A tryptophan on a helix near the end of the target chain dominates this site, and the starting nanobody reaches it with all three CDRs. The target is a bacterial ABC transporter ATP-binding protein.

Target sequence: MRQRAALIRTLVLKPELLLLDEPFSALDYQTRLNTANDIGNIIKKEHKTAILVTHDISEAVSLGSQVVVLTRRPATVKRVIPVQFPSGLTPLERRNTPEFKTYFNLIWKELTEHA

Starting nanobody: QVQLVESGGGPVEAGGSLRLSCAASGRTSDILLSAWFRQAPGKEREFLSVLDWEFYPFSIADSVKGRFTMSRDPAKITVYLQMNGLKPEDTAVYYCAARRGSYYRGIRRPSGYDDWGQGTQVTVSS

Predicted starting complex, target first:
């Protein structure tokens, strides 16, 4: 609740660039899905640019237009994966597309196989 | 919090096949990843495979690619390791492990897993 309200306030007051550092990590699964969906929709509606830092592949694919996979040490860009879905999909709706699984598996391979 | 029980090990002749099972019980809704490791005598635990429970991608270690396959049954909350073309070098105790949470780091290391089974012995004879 407080984290969601703080994110919404930040969106209204600073329109140029938003840094979201593990914004959903303290939430239970269902609340996390709903909050991510709401924040994603607001960012899109307000035409904001955001950088999301997350450990969750599904959040990255649901919310992102690009997913940047980093190396472990030192953290450098390993791969940039553009994420494209049919227009008009919410973050929750993205989860139910065949494209979602394709992107999930691609990022999965980058994180689990040899560099 | 999560109990893991491996089964399906035993003696097998070289070239043979075995299917290992790992049944999970307890608070299984928290499981993000399931993995197979093995430990040969005098060696450290070796990563074999890992599976994500959301969309079922899996990864297989290069040393066993083409011979081993990982799968799952969501209704039984069980993962499997199908092992074909077994060699004496595959003789080891095989362990099932589970990771809770949302982190996809350290998944090839034993320290990356929260819960472990007791192991099942696989012995491959010439």
């Amino acid at each position: 609740m407080r984290q969601r309200a703080a994110l919404i306030r930040t969106l209204v007051l600073k329109p140029e660039l938003l840094l979201l550092d593990e914004p959903f990590s303290a939430l239970d699964y269902q609340t996390r899905l709903n909050t991510a969906n709401d924040i994603g929709n607001i960012i899109k509606k307000e035409h904001k640019t955001a950088i999301l830092v997350t450990h969750d592949i599904s959040e990255a694919v649901s919310l992102g237009s690009q997913v940047v996979v980093l190396t472990r040490r030192p953290a450098t860009v390993k791969r940039v994966i553009p994420v494209q879905f049919p227009s008009g999909l919410t973050p929750l709706e993205r989860r139910n597309t065949p494209e979602f699984k394709t992107y999930f598996n691609l990022i999965w391979k980058e994180l689990t196989e040899h560099a | 919090q999560v109990q893991l029980v491996e089964s399906g090990g035993g003696p097998v002749e070289a070239g043979g096949s075995l299917r290992l099972s790992c049944a999970a019980s307890g608070r299984t809704s928290d499981i993000l990843l399931s993995a197979w490791f093995r430990q040969a005598p005098g060696k450290e635990r070796e990563f074999l495979s890992v599976l994500d429970w959301e969309f079922y991608p899996f990864s297989i270690a290069d040393s066993v690619k083409g011979r081993f396959t990982m799968s799952r049954d969501p209704a039984k909350i069980t993962v499997y390791l199908q092992m074909n073309g077994l060699k004496p070098e595959d003789t080891a105790v095989y362990y099932c492990a589970a990771r809770r949470g949302s982190y996809y780091r350290g998944i090839r290391r034993p320290s990356g897993y929260d819960d472990w089974g007791q192991g099942t012995q696989v012995t491959v004879s010439s």

Numbering runs sequentially along each chain, without an antibody scheme. Every structure and outcome here is a computer prediction, and nothing has been measured.

The tryptophan is W108, and it shares a helical face with F100, K101, F104 and T112. Beside it lies a second target patch, running from H55 to S58. The binder surrounds W108 with L33, V50, D52, P57, S59 and Y104, while its F55 lies across F100, K101 and F104, and its I107 and R108 meet T112. Each step modifies the best design so far, the incumbent, and is judged against it.

## Step 1: S59P

Proline replaces the binder's S59, a CDR2 serine that hydrogen-bonds to target W108 and T112. The variant ranks worse and is dropped. It cannot be placed reliably on the target, so the reason is an inference: proline has neither a hydroxyl nor a backbone NH, and it may also distort the strand.

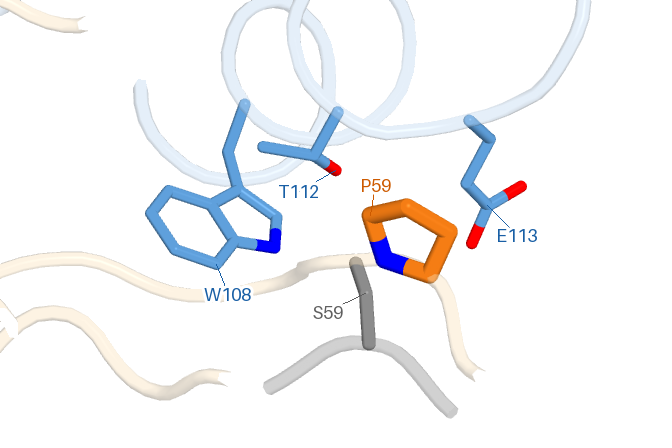
S59P laid onto the earlier design's pose, with the old side chain in gray, the new one in orange and target W108, T112 and E113 in blue. Each close-up shows one of several predicted models, with close polar atoms joined by dashes; some don't hold up in repeat predictions, and the text doesn't count them.

## Step 2: D52Y, E54H and Y104S

Three binder residues change together. D52 rests against target F104 and W108, E54 hydrogen-bonds to S58 and forms a salt bridge with R95, and Y104 contacts I57 and W108. Predicted binding is weaker, so the starting design stays. No dependable binding mode emerges. Crowding at 52, loss of charge at 54 or loss of the ring at 104 could each be responsible.

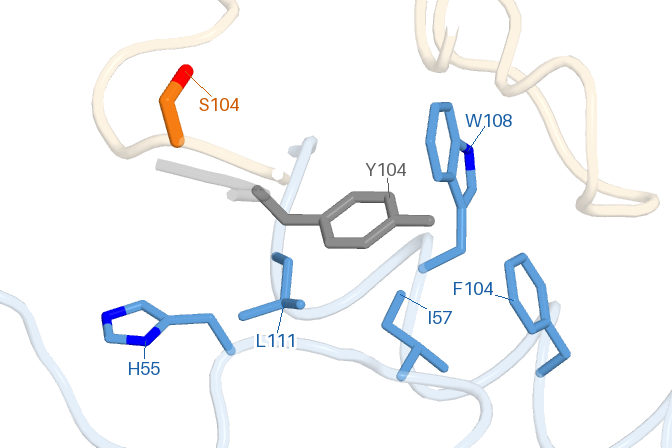
Y104S laid onto the earlier pose, with target H55, I57, F104, W108 and L111.

## Step 3: D52I

This time the binder's D52, against the target's F104 and W108 rings, changes alone to isoleucine. The substitution underperforms in silico and is discarded, its pose uncertain. A hydrophobic residue would ordinarily suit aromatic neighbours, but a β-branched one may be the wrong shape for this space.

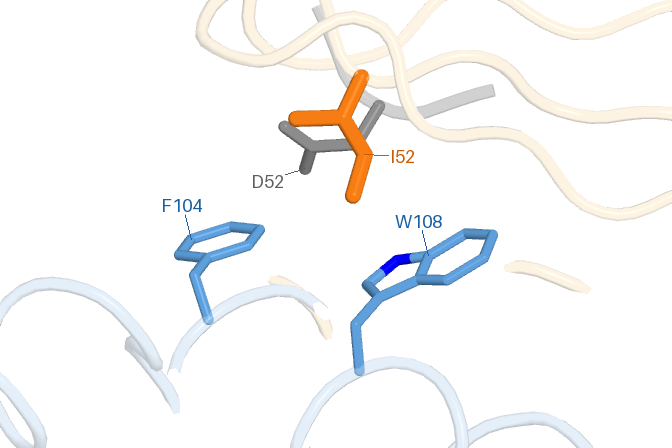
D52I beside target F104 and W108.

## Step 4: E54D

Binder E54, the partner of target S58 and R95, is shortened by a methylene while keeping its charge. The modelled interface deteriorates, and glutamate stays. There is no trustworthy pose to inspect, but charge alone appears insufficient, and the reach of the side chain probably matters.

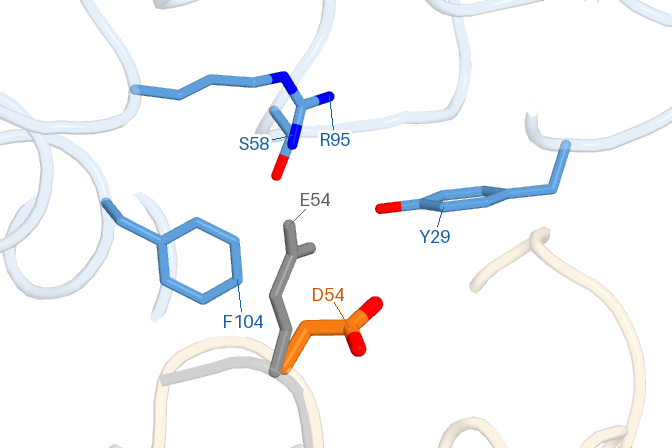
E54D laid onto the earlier pose, with target Y29, S58, R95 and F104.

## Step 5: F58A

Alanine replaces the binder's F58, which only grazes target W108. The variant ranks below the incumbent and has no well-defined placement. So light a contact hardly explains the loss. The ring may instead support CDR2 from within the nanobody.

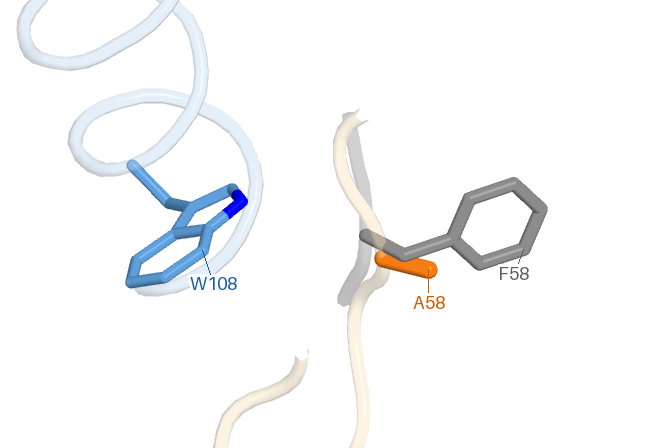
F58A near target W108.

## Step 6: R105L

In CDR3, binder R105 brushes target H55 and becomes leucine. The ranking is essentially unchanged, and the incumbent stands. Leucine does settle more fully against H55, which shows that a closer contact need not bring a predicted gain.

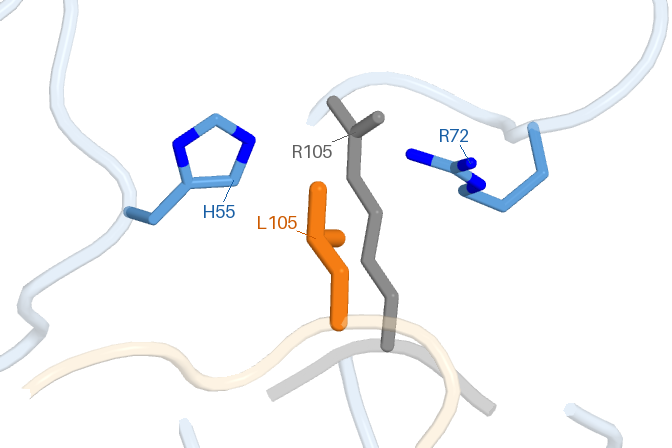
R105L with target H55 and R72.

## Step 7: Y103F

Binder Y103 leans on target H55, and phenylalanine keeps its ring while removing the hydroxyl. The substitution is expected to hurt and is not kept. The pose becomes uncertain. A polar group may be useful here, although the tyrosine shows no hydrogen bond to the target that would explain the result.

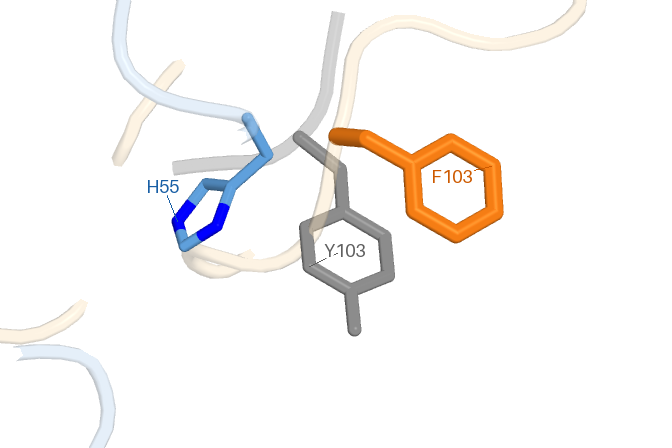
Y103F next to target H55.

## Step 8: S102R

Arginine replaces binder S102, which sits at the fringe of target H55 and D56. The modelled interface improves, and this variant becomes the incumbent.

R102 lies against target Y29 and D56, forms a salt bridge with D56 and hydrogen-bonds to S58. Binder E54 trades its hydrogen bond with S58 for one with Y29, and binder F55 loses contact with K101. The long cationic side chain probably helps by reaching a polar patch that serine can scarcely touch, despite bringing its charge close to target R32.

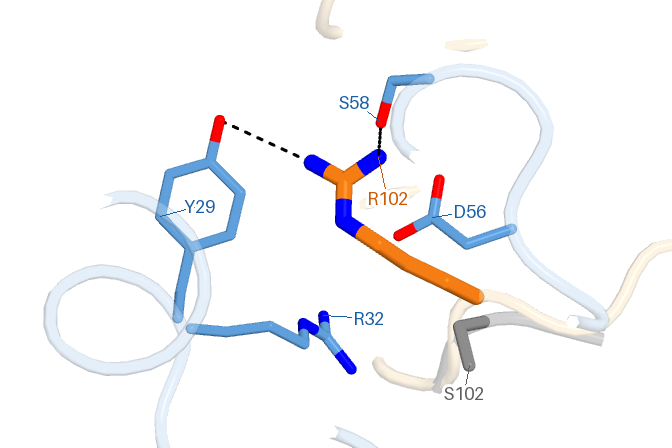
S102R among target Y29, R32, D56 and S58.

## Step 9: Y103N

With R102 in place, binder Y103, still against target H55, becomes asparagine. Predicted binding is weaker, and tyrosine is retained. N103 only skims H55, while binder Y104 gains a backbone-to-backbone hydrogen bond with that histidine and R105 moves against it. In this setting, those additions apparently do not make up for the lost ring contact.

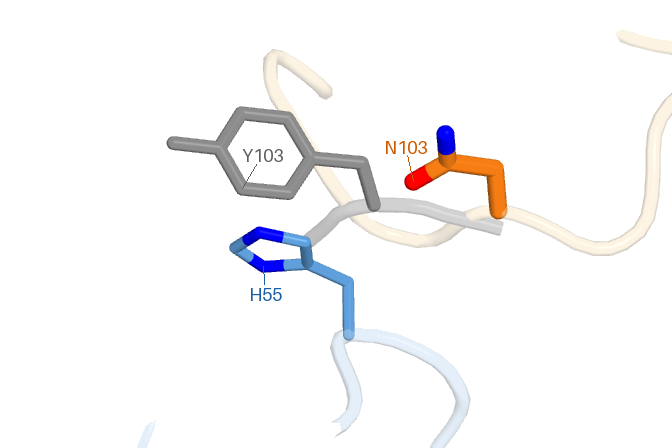
Y103N with target H55.

## Step 10: L51E

Binder L51, in marginal contact with target W108, becomes glutamate. The variant underperforms in silico and is set aside. E51 finds no consistent partner on the target, and binder R102 is no longer close to R32, neither of which accounts for the loss. A charge may simply be unwelcome at a position that usually faces into the nanobody fold.

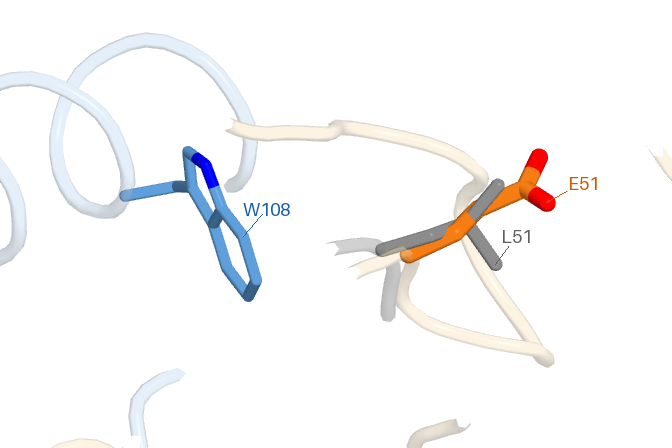
L51E near target W108.

## Step 11: D52A, S59R and R105N

Before these substitutions, binder D52 touches target F104 and W108, S59 hydrogen-bonds to W108 and T112, and R105 now just reaches R72. The combination outperforms the incumbent in silico, and all three are carried forward.

A52 keeps contact with W108. R59 stretches along W108 and T112, hydrogen-bonding to T112 and the backbone of K109, while N105 has no persistent target contact. Elsewhere on the binder, E54 returns to S58 and meets F104, giving up its bonds to Y29 and R95. F55 regains K101, and L33 leaves W108.

The broader contact of R59 is a plausible contributor, as is removing a carboxylate from beside aromatic rings without adding bulk. None of the three is tested alone, so none can take the credit.

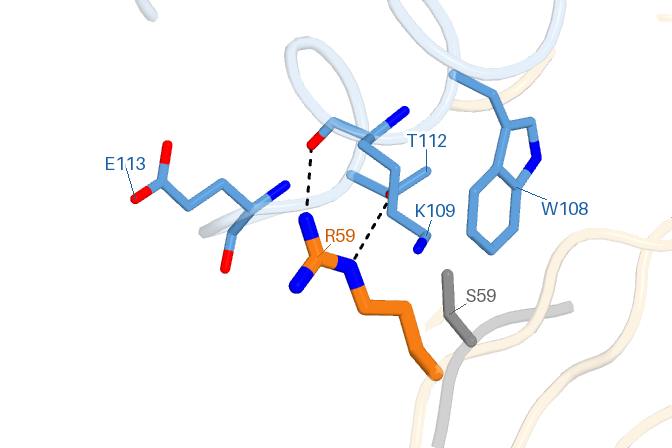
S59R with target W108, K109, T112 and E113.

## Step 12: Y103N

The substitution from step 9 is applied to the new incumbent, where binder Y103 still rests on target H55. The variant ranks better and takes over. Here N103 stays snug against H55, and binder R102 gains contact with it too. The opposite outcomes show that context matters: the substitutions of step 11, perhaps nearby R105N, may let the loop seat a smaller polar residue.

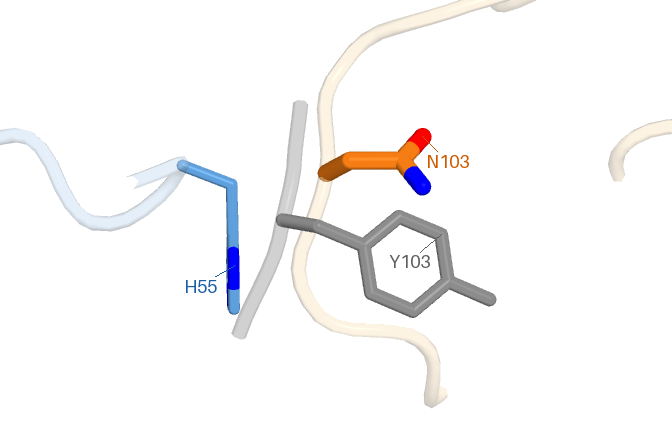
Y103N with target H55.

## Step 13: L32G

Glycine replaces L32, a CDR1 residue of the binder with no regular contact on the target. Predicted binding is stronger, and the substitution is kept.

G32 makes no lasting contact either, but the interface shifts. Binder R102 settles against target Y29, Y104 meets F104, and I107 forms a backbone-to-backbone hydrogen bond with A115. Meanwhile R102 lets go of H55, and R59 loses a hydrogen bond to the T112 backbone. The effect looks indirect, with less bulk or more flexibility in CDR1 perhaps allowing CDR3 to adjust.

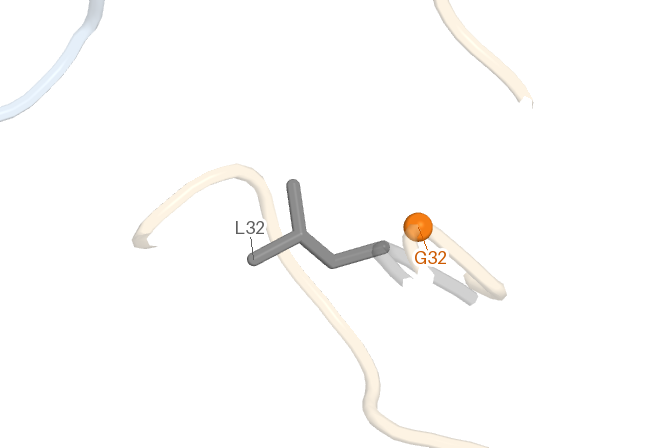
L32G, with no target residue close enough to be drawn.

## Step 14: V50P

Binder V50, by now only lightly in touch with target W108, becomes proline. The variant ranks far worse and is rejected, with no reliable pose. Losing such a slight contact seems too small a cause. More likely, proline disrupts the strand that leads into CDR2.

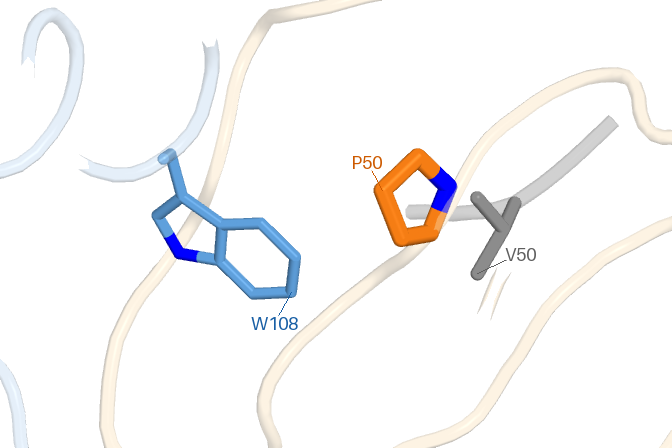
V50P near target W108.

## Step 15: P57A

Alanine replaces binder P57, which sits against target F104 and W108. The modelled interface deteriorates sharply, so proline stays. A57 still touches both rings. Binder L33 regains W108 and F58 makes a backbone hydrogen bond to it, while R59 loses its contact with that tryptophan. These shifts do not readily explain so large a drop. Proline probably supplies both a close-fitting surface and a backbone constraint that holds CDR2 in shape.

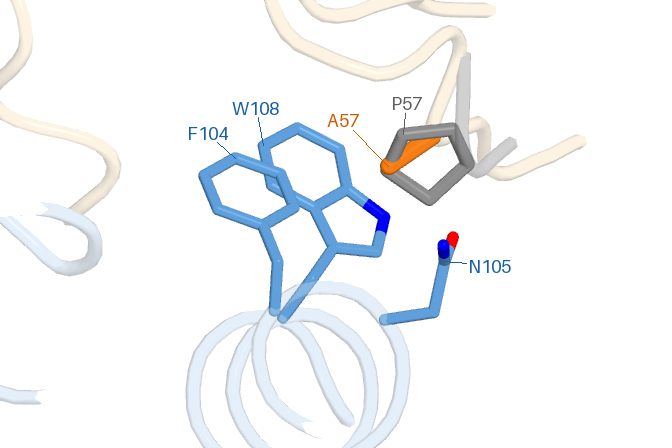
P57A with target F104, N105 and W108.

## What the predictions favor

The best design is the incumbent from step 13, carrying L32G, D52A, S59R, S102R, Y103N and R105N. It ranks far better than the start, and its interface is predicted with confidence.

Final nanobody: QVQLVESGGGPVEAGGSLRLSCAASGRTSDIGLSAWFRQAPGKEREFLSVLAWEFYPFRIADSVKGRFTMSRDPAKITVYLQMNGLKPEDTAVYYCAARRGRNYNGIRRPSGYDDWGQGTQVTVSS

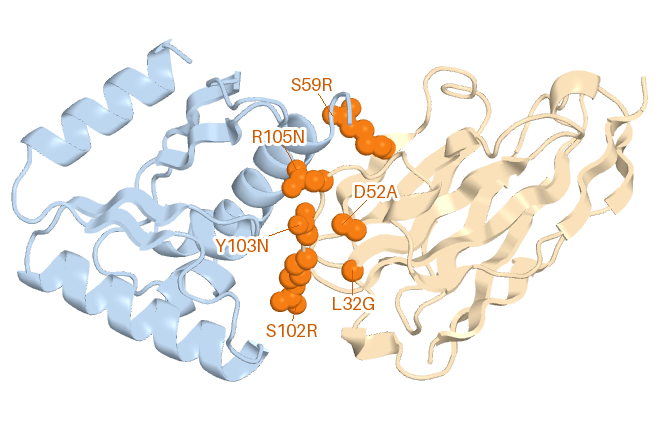
The whole final complex, with the target in pale blue, the binder in pale orange and the side chains that differ from the start as orange spheres.

The predictions favor a close, largely nonpolar cover over the target's F100, F104 and W108. The binder provides it with aromatic rings at 55 and 104, proline at 57 and a small residue at 52, while arginine at 59 extends the cover to K109 and T112. Of these, P57 has the most direct support. A52 and R59 are supported only in combination, and F55 and Y104 mainly by their contacts.

Around that core, long polar side chains are preferred. Arginine at binder position 102 ends up against target Y29, and glutamate at 54 reaches S58. Neither keeps its earlier salt bridge, so reach and hydrogen bonding may matter more than a particular charge pair. Binder I107 and R108, never varied, hold the target's tail from T112 to A115, largely through its backbone. Opposite H55, binder position 103 seems to suit a side chain with a polar group, with asparagine favored only after the step 11 substitutions. Away from the target, glycine is preferred to leucine at 32.

The binder changes expected to hurt are proline at 50 or 59, isoleucine at 52, a shorter acid at 54, glutamate at 51, phenylalanine at 103, and alanine at 57 or 58. Several of these positions hardly meet the target when they are changed, which suggests that preserving the shape of CDR2 matters alongside choosing its contacts.